# Reading an antibody interface with a RelE/StbE toxin

The starting design is an antibody Fv whose heavy and light chains sit against strands and a neighbouring loop of a bacterial RelE/StbE replicon stabilization toxin.

Starting design: VH: EVQLLESGPELVRLGASVKVSCKASGYTFTIDVMYWVKQSHGKSLEWIGYINIANNNISYNQKFKGKATLTVDKSSSTAFMHLNSLTSEDSAVYYCARLVYDFVDDEFEMYWGQGTSVTVSS VL: DIVMTQAAPSVPVTPGESVSISCRSSKSLLDSDGYNLLYWFLQRPGQSPQLLIYRASNRGSGVPDRFSGSGSGTAFTLRISKVEAEDVGVYYCMQNYQMPHTFGGGTKLDVK

Target: MTWTVEWDDRARRELRQLDQQVQRDVLKYFSGRIATGKDPRSFGKPLQHELQGLWRYRIGNYRAICHIDNDHLVVLVVAIGHRRQVYQ

Folding the sequences together gives this model.
Amino acid sequence: MTWTVEWDDRARRELRQLDQQVQRDVLKYFSGRIATGKDPRSFGKPLQHELQGLWRYRIGNYRAICHIDNDHLVVLVVAIGHRRQVYQ
Amino acid sequence: EVQLLESGPELVRLGASVKVSCKASGYTFTIDVMYWVKQSHGKSLEWIGYINIANNNISYNQKFKGKATLTVDKSSSTAFMHLNSLTSEDSAVYYCARLVYDFVDDEFEMYWGQGTSVTVSS
Amino acid sequence: DIVMTQAAPSVPVTPGESVSISCRSSKSLLDSDGYNLLYWFLQRPGQSPQLLIYRASNRGSGVPDRFSGSGSGTAFTLRISKVEAEDVGVYYCMQNYQMPHTFGGGTKLDVK
Repeated sequence: MTWTVEWDDRARRELRQLDQQVQRDVLKYFSGRIATGKDPRSFGKPLQHELQGLWRYRIGNYRAICHIDNDHLVVLVVAIGHRRQVYQ
Repeated sequence: EVQLLESGPELVRLGASVKVSCKASGYTFTIDVMYWVKQSHGKSLEWIGYINIANNNISYNQKFKGKATLTVDKSSSTAFMHLNSLTSEDSAVYYCARLVYDFVDDEFEMYWGQGTSVTVSS
Repeated sequence: DIVMTQAAPSVPVTPGESVSISCRSSKSLLDSDGYNLLYWFLQRPGQSPQLLIYRASNRGSGVPDRFSGSGSGTAFTLRISKVEAEDVGVYYCMQNYQMPHTFGGGTKLDVK
């Protein structure tokens, strides 16, 4: 059984706006961990309450939100953003 | 700037149905949850349910299961609430409210529609 | 269901004075991440509610710093320092700790 990583249209647009090095780092973050057979829930933080079902991932100064589909073994990236550039 | 525009006032008959719309505008760097809230005249607020747009999770207050149906049309950025089998107890102002989660800074914002008055007449 | 209680239905206040509005929950609102899942809203006459405080103590965007929230677990307070005439309205607490999310009965701020 193998997990796959998919990208929502919004998340794809957000990724394409980052520096190319950052794009590579983000893509390697998920692919590298999934390729080793790790459950994606083992390296993310679940969101709670009305956000339940979404997971928050820390990638350096970047944050990603994913939906985990356990039935189809899909990690769907739904949003990505950078803390410091938004506020400084 | 984020704005929520609800459909206009409704005067409807006992036993009929009504569909309230809530159109969202604006851009955010956040995850959206659309709430629906009922306020009967002179009374407090009552949570009806929400739809999490990011993963399509819908949750209802058990009191409103079977009464209310929540949907979203992503292409028009419009959320809908359908109320069926209307009674006088359904007469109220209905609000949509958008919870915006800033997942980068772990902060919340919330925006409310102007309210839709629904009056159920015999 | 978590019952949210605002014991005072109305609080009189003179402009320039400070006031506190209380809210109690029938169950602790402290989640596993250490957040108190308690919100405060103001509904001015004829208007929609607006967010004042999220997670018990954080001001919403654009909310003046004369509004502050405090409390933890089951007891929460909204404080309004140097009340202004525009602060008139009904103040509601709400919990989103568990379904169904529930509101308090409201406290009307009666500004002279």

Every structure and outcome here reflects a computer model's view of the interface rather than a laboratory measurement. Numbering runs sequentially along each chain, not by an antibody scheme.

Heavy F103 and V104, in CDR-H3, cover the target's strands around I65 and G81. Target E50 is surrounded by heavy V33, Y35, Y50 and L99 and light N96 and H101. The light chain also meets target K45, Q48 and H49.

## Heavy T28→R/N55→I/F103→D/D105→T

Heavy T28 has no stable contact, while heavy N55 meets target Q52 and H67, heavy F103 covers the strands, and heavy D105 grazes target R83. What does replacing them together do?

This mutant is far less likely to bind, by the model, and is set aside. No reliable pose emerges. Placing a charge on a largely nonpolar patch is a plausible cause, but the substitutions cannot be judged separately.

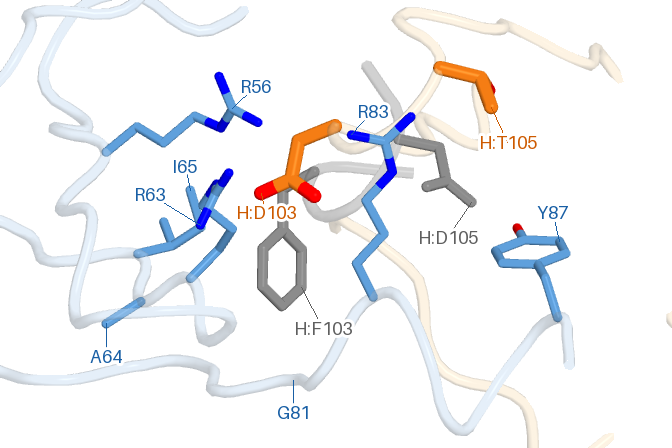
Heavy F103→D/D105→T overlaid on the earlier pose near target R56, R63, I65 and R83, with old side chains gray, new ones orange and target residues blue. Each close-up shows one of several predicted models, with close polar atoms joined by dashes; the text follows the consensus of the predictions, so the two can differ.

## Light Y97→L

Light Y97 hydrogen-bonds to target H49 through its backbone. How does leucine compare?

Predicted binding is about the same, so tyrosine stays. The hydrogen bond persists, as one might expect of a contact that does not use the side chain.

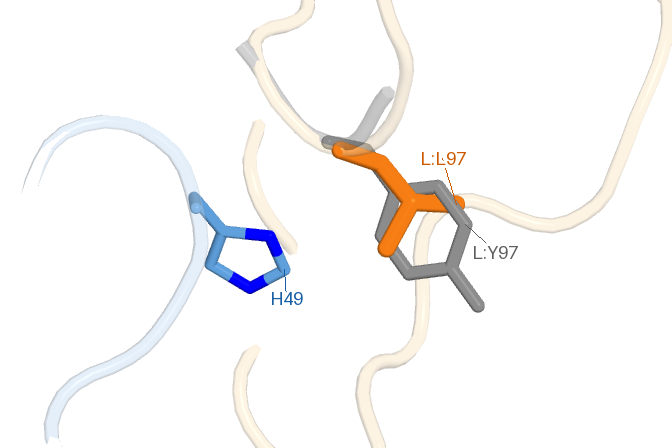
Light Y97→L beside target H49.

## Heavy T30→V/I31→Y/Y35→F/N55→P

Heavy T30, Y35 and N55 hydrogen-bond to target R10, E50 and Q52 respectively, and heavy I31 rests on target I65. How do these replacements fare?

They are predicted to diminish binding greatly and are dropped. The model cannot place the antibody with confidence. A missing hydroxyl, a bulky ring or a proline-constrained loop could each contribute.

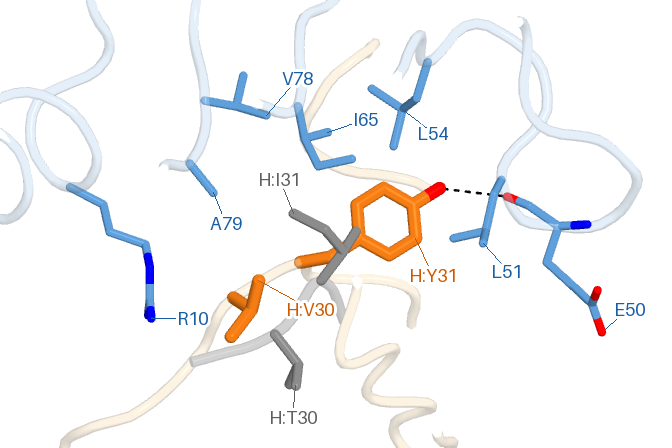
Heavy T30→V/I31→Y near target R10, L54, I65 and A79.

## Heavy N55→I

Heavy N55, in CDR-H2, hydrogen-bonds to the backbone of target Q52 and leans on target H67. What happens with isoleucine alone?

The mutant is more likely to bind, by the model, and becomes the working design. Isoleucine keeps the contact with target H67, although heavy positions 55 and 57 both lose their bonds to target Q52, and heavy A54 leaves target L54. A nonpolar side chain may suit this surface better than an amide, which is costly to strip of water.

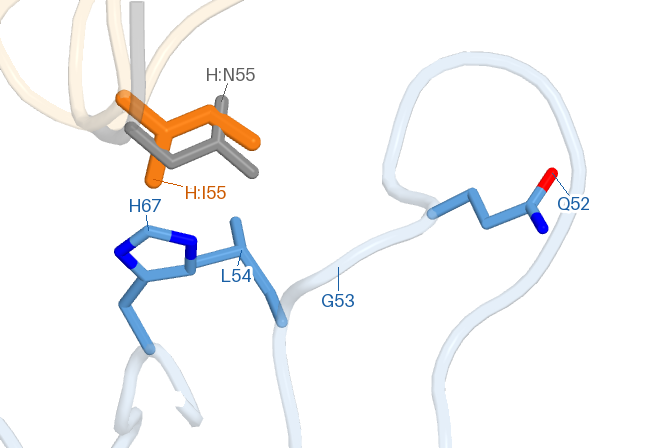
Heavy N55→I near target Q52, L54 and H67.

## Heavy F103→S

Heavy F103 lies against target R63, I65, A79, I80 and G81, with its backbone bonded to target R56. What does serine do here?

It is predicted to diminish binding sharply, so phenylalanine stays. No dependable pose is found. Because this substitution stands alone, it suggests that the ring's broad nonpolar surface anchors the interface.

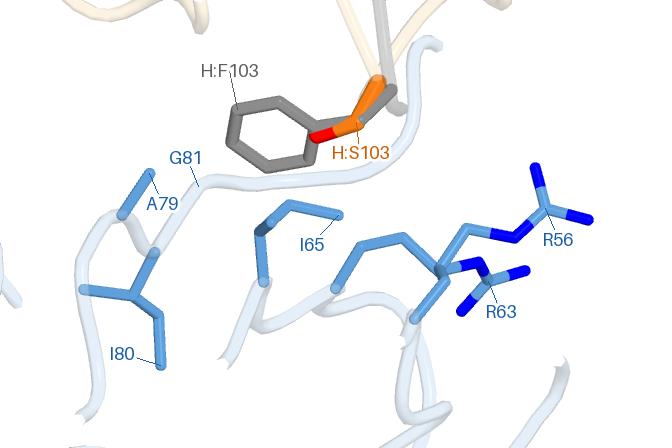
Heavy F103→S among target R56, R63, I65 and A79 to G81.

## Light M99→T

Light M99, in CDR-L3, makes no lasting contact with the target. What follows from changing it to threonine?

The substitution is predicted to boost binding and joins the working design. Threonine makes no lasting contact either, but new packing appears between heavy F29 and target G81, light N96 and target E50, and light Y97 and target H49. The effect seems indirect, perhaps through the way the loop settles.

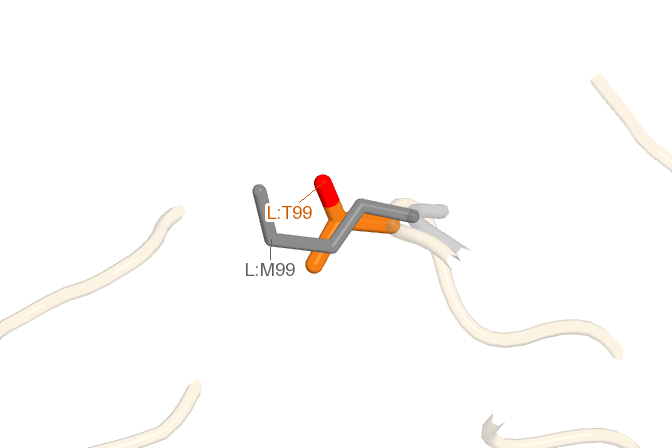
Light M99→T, with no target residue near enough to draw.

## Heavy T28→W/I55→T/L99→K and light N96→R

The backbone of heavy T28 now bonds to target R10, and heavy I55 touches target L54 and H67. Heavy L99 and light N96 both contact target E50. How does this combination fare?

By the model, it is much less likely to bind, and it is not kept. Heavy K99 and light R96 form salt bridges with target E50, heavy W28 rests on target R10, and heavy T55 keeps isoleucine's neighbours. However, heavy F103 loses its bond to target R56, and heavy Y101 leaves target L47. Crowding long, charged side chains together may cost more than the salt bridges return, though no substitution is isolated.

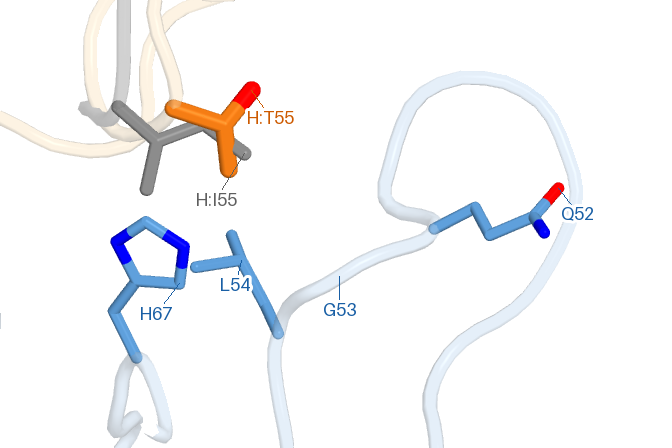
Heavy I55→T near target Q52, L54 and H67.

## Heavy Y50→W

Heavy Y50, in CDR-H2, presses against target E50. What does a larger aromatic ring do?

Tryptophan is predicted to diminish binding, and tyrosine remains. The new ring still touches target E50, so the contacts leave the difference unexplained.

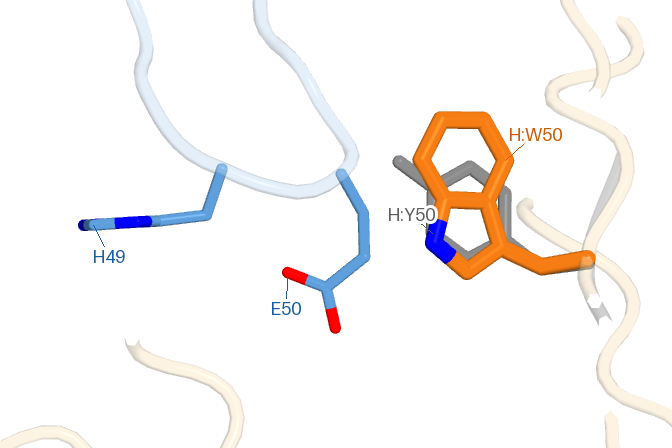
Heavy Y50→W beside target H49 and E50.

## Heavy I55→K/F103→I/V104→Y and light L37→Y

Heavy I55 meets target L54 and H67, heavy F103 covers the strands, heavy V104 lies along target G81 to R83, and light L37 touches target H49. What comes of changing them all?

The mutant is far less likely to bind, by the model, and is discarded. Its placement is uncertain. Reshaping the tip of CDR-H3 may spoil the fit, but the other substitutions could matter too.

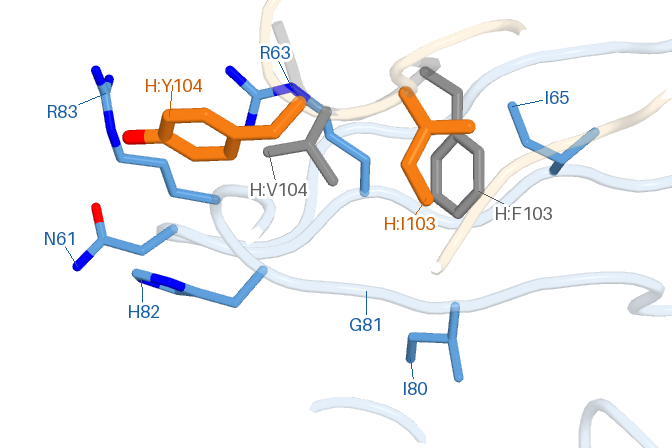
Heavy F103→I/V104→Y near target R63, I65 and I80 to R83.

## Heavy Y35→D

Heavy Y35, in CDR-H1, hydrogen-bonds to target E50. How does aspartate compare?

It is predicted to diminish binding greatly and is not adopted. Heavy D35 has no stable target contact. Aspartate is shorter and normally cannot donate a hydrogen bond to glutamate, and its negative charge probably repels target E50.

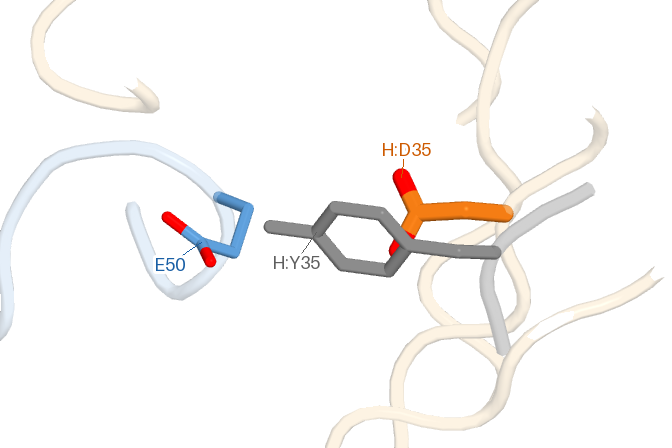
Heavy Y35→D with target E50.

## Heavy N52→R

Heavy N52, in CDR-H2, hydrogen-bonds to the backbone of target E50. What happens when arginine takes its place?

The model rates this mutant much less likely to bind, so asparagine stays. Arginine bonds to the backbone of target H49 and Q52 instead. Target E50 gains a bond from light Y39 but loses heavy Y35 and Y50, suggesting that the long side chain disturbs the pocket around it.

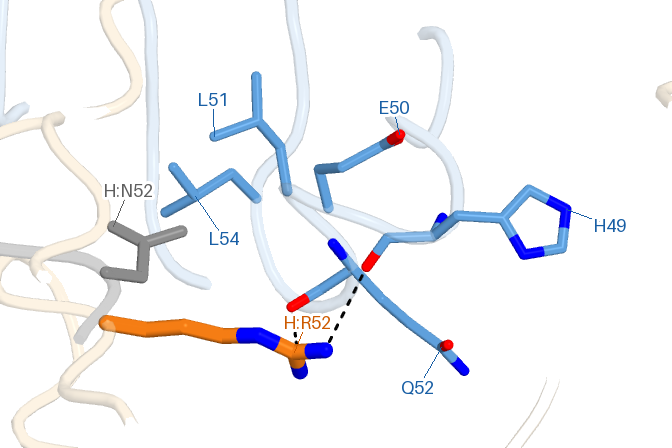
Heavy N52→R beside target H49 to Q52 and L54.

## Heavy T30→S/N57→K/E109→D and light L37→A

Heavy T30 bonds through its backbone to target R10, heavy N57 brushes target Q52, heavy E109 has no persistent contact, and light L37 touches target H49. What is the joint effect?

Together the substitutions are predicted to boost binding, and all enter the working design. Their own contacts are unchanged. Elsewhere, heavy Y35 gains packing against target E50, and light D31 and N96 gain contacts with target H49, while heavy F29 leaves target G81. A closer fit around the target loop may be responsible, but no single substitution can be credited.

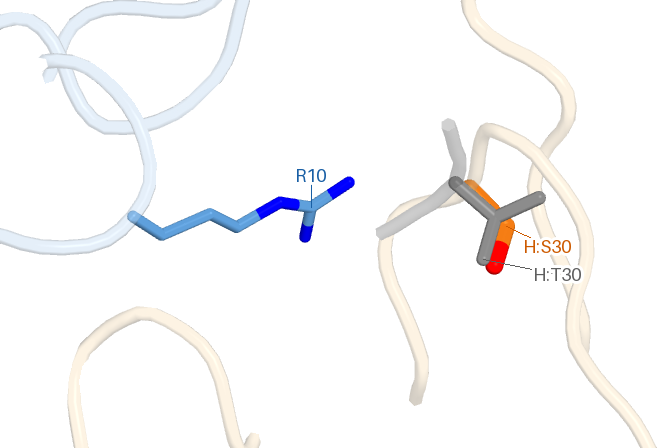
Heavy T30→S beside target R10.

## Heavy Y35→H

Heavy Y35 now both hydrogen-bonds to target E50 and lies against it. What does histidine do?

The mutant is about as likely to bind, by the model, and tyrosine is retained. Histidine preserves both interactions, which suggests that the position needs a ring able to donate a hydrogen bond.

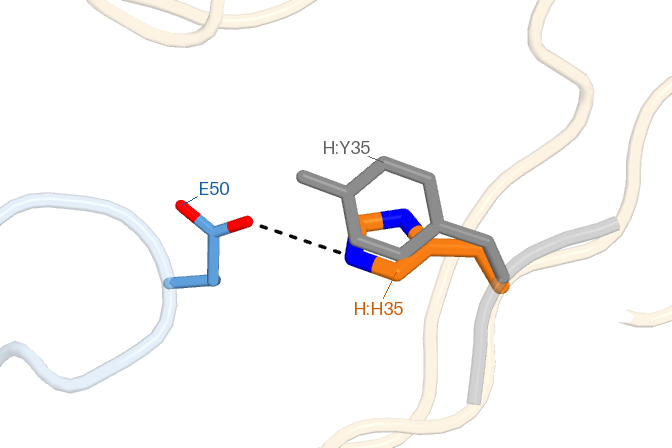
Heavy Y35→H with target E50.

## Heavy Y27→D/V33→R/Y50→H/F103→W

Heavy Y27 skims target E14, heavy V33 and Y50 flank target E50, and heavy F103 covers the strands. How does this set fare?

It is predicted to diminish binding severely and is left behind. Without a trustworthy pose, the cause is unclear. Arginine may crowd the glutamate pocket, or tryptophan may fit the strands poorly.

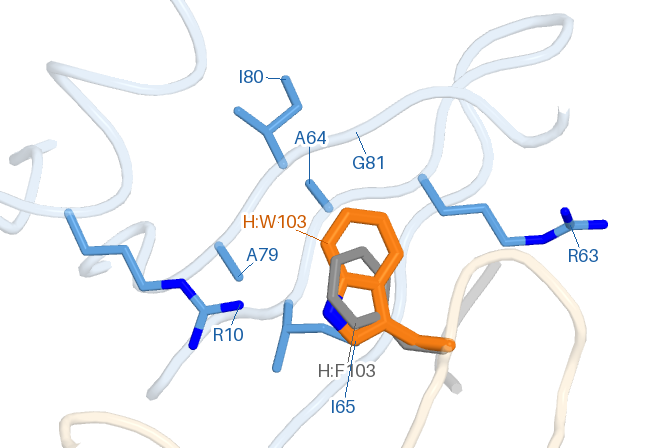
Heavy F103→W near target R10, R63, I65 and A79 to G81.

## Heavy Y35→E/I55→F/F103→E and light H101→K

Heavy Y35 and light H101 contact target E50, heavy I55 meets target L54 and H67, and heavy F103 sits over target I65. What do these substitutions bring?

The result is far less likely to bind, by the model, and the working design stands. No convincing pose forms. Glutamates facing target E50 and the nonpolar strand patch are both suspects, though neither is tested alone.

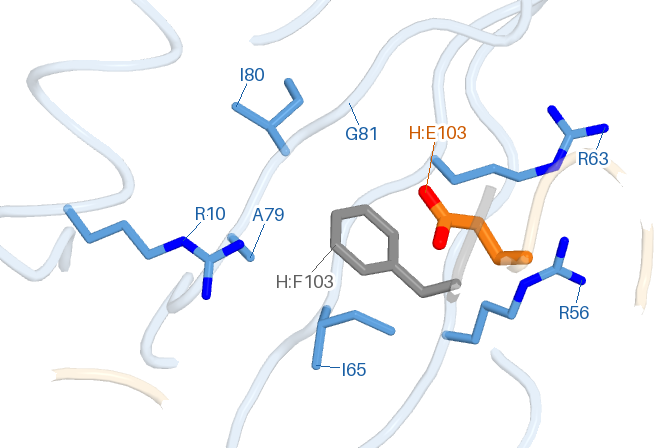
Heavy F103→E overlaid on the earlier pose near target R56, R63, I65 and A79 to G81.

## Heavy S30→Q/N52→H/I55→Y/F103→E

Heavy S30 and N52 hydrogen-bond to target R10 and E50 respectively, heavy I55 touches target L54 and H67, and heavy F103 spans the strands. What happens when all are replaced?

The combination is predicted to diminish binding greatly and is rejected. Heavy Q30, H52 and Y55 retain the earlier contacts. Heavy E103 touches target R56, R63 and I65 but forms no salt bridge and leaves target A79 to G81. Heavy positions 103 and 104 also lose their backbone bonds to target R56, so a loosened CDR-H3 is a plausible contributor.

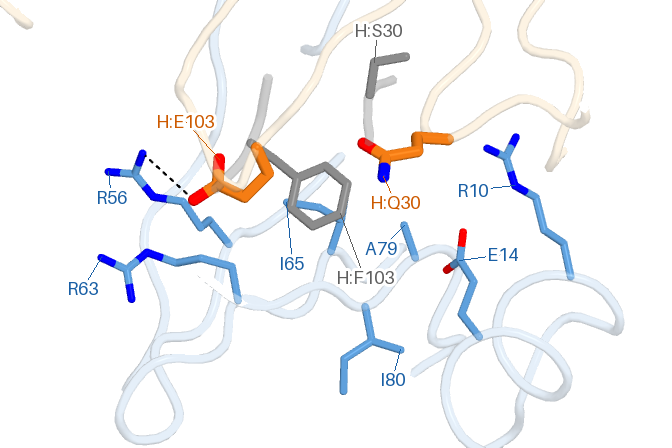
Heavy S30→Q/F103→E near target R10, R56, R63 and I65.

## What the target wants from a binder

The best design overall carries heavy T30→S/N55→I/N57→K/E109→D and light L37→A/M99→T. By the model, it is far more likely to bind than the starting design, and its interface is predicted with confidence.

Final design: VH: EVQLLESGPELVRLGASVKVSCKASGYTFSIDVMYWVKQSHGKSLEWIGYINIAINKISYNQKFKGKATLTVDKSSSTAFMHLNSLTSEDSAVYYCARLVYDFVDDEFDMYWGQGTSVTVSS VL: DIVMTQAAPSVPVTPGESVSISCRSSKSLLDSDGYNALYWFLQRPGQSPQLLIYRASNRGSGVPDRFSGSGSGTAFTLRISKVEAEDVGVYYCMQNYQTPHTFGGGTKLDVK

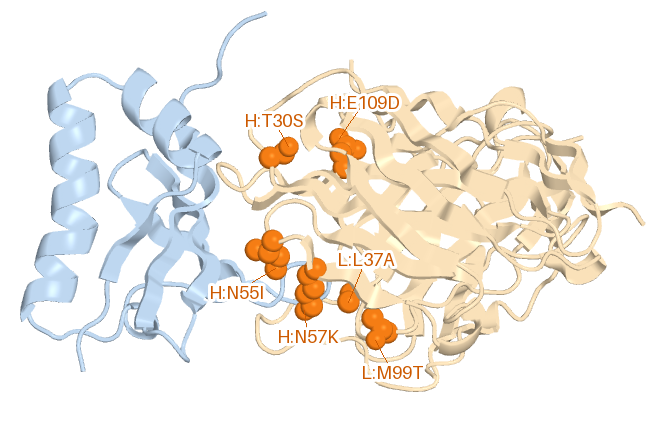
The whole final complex, with the target pale blue, the binder pale orange and side chains that differ from the start as orange spheres.

The predictions favor phenylalanine at heavy 103, spread over target R63, I65 and A79 to G81, with heavy V104 alongside and both backbones bonded to target R56. Every mutant lacking that phenylalanine fares far worse, although only serine is tested alone.

Around target E50, they favor a hydrogen-bonding ring, tyrosine or histidine, at heavy 35, tyrosine over tryptophan at heavy 50, and compact asparagine at heavy 52. Heavy V33 and L99 and light N96 and H101 complete this pocket, while the light-chain loops hold target Q48 and H49.

Isoleucine is preferred to asparagine at heavy 55, beside target L54 and H67, and threonine to methionine at light 99, despite its lack of steady target contact.

The predictions argue against a small polar residue at heavy 103, an acid at heavy 35 and arginine at heavy 52. They also caution against adding charges simply to pair with the target's, since new salt bridges to target E50 can accompany much weaker predicted binding.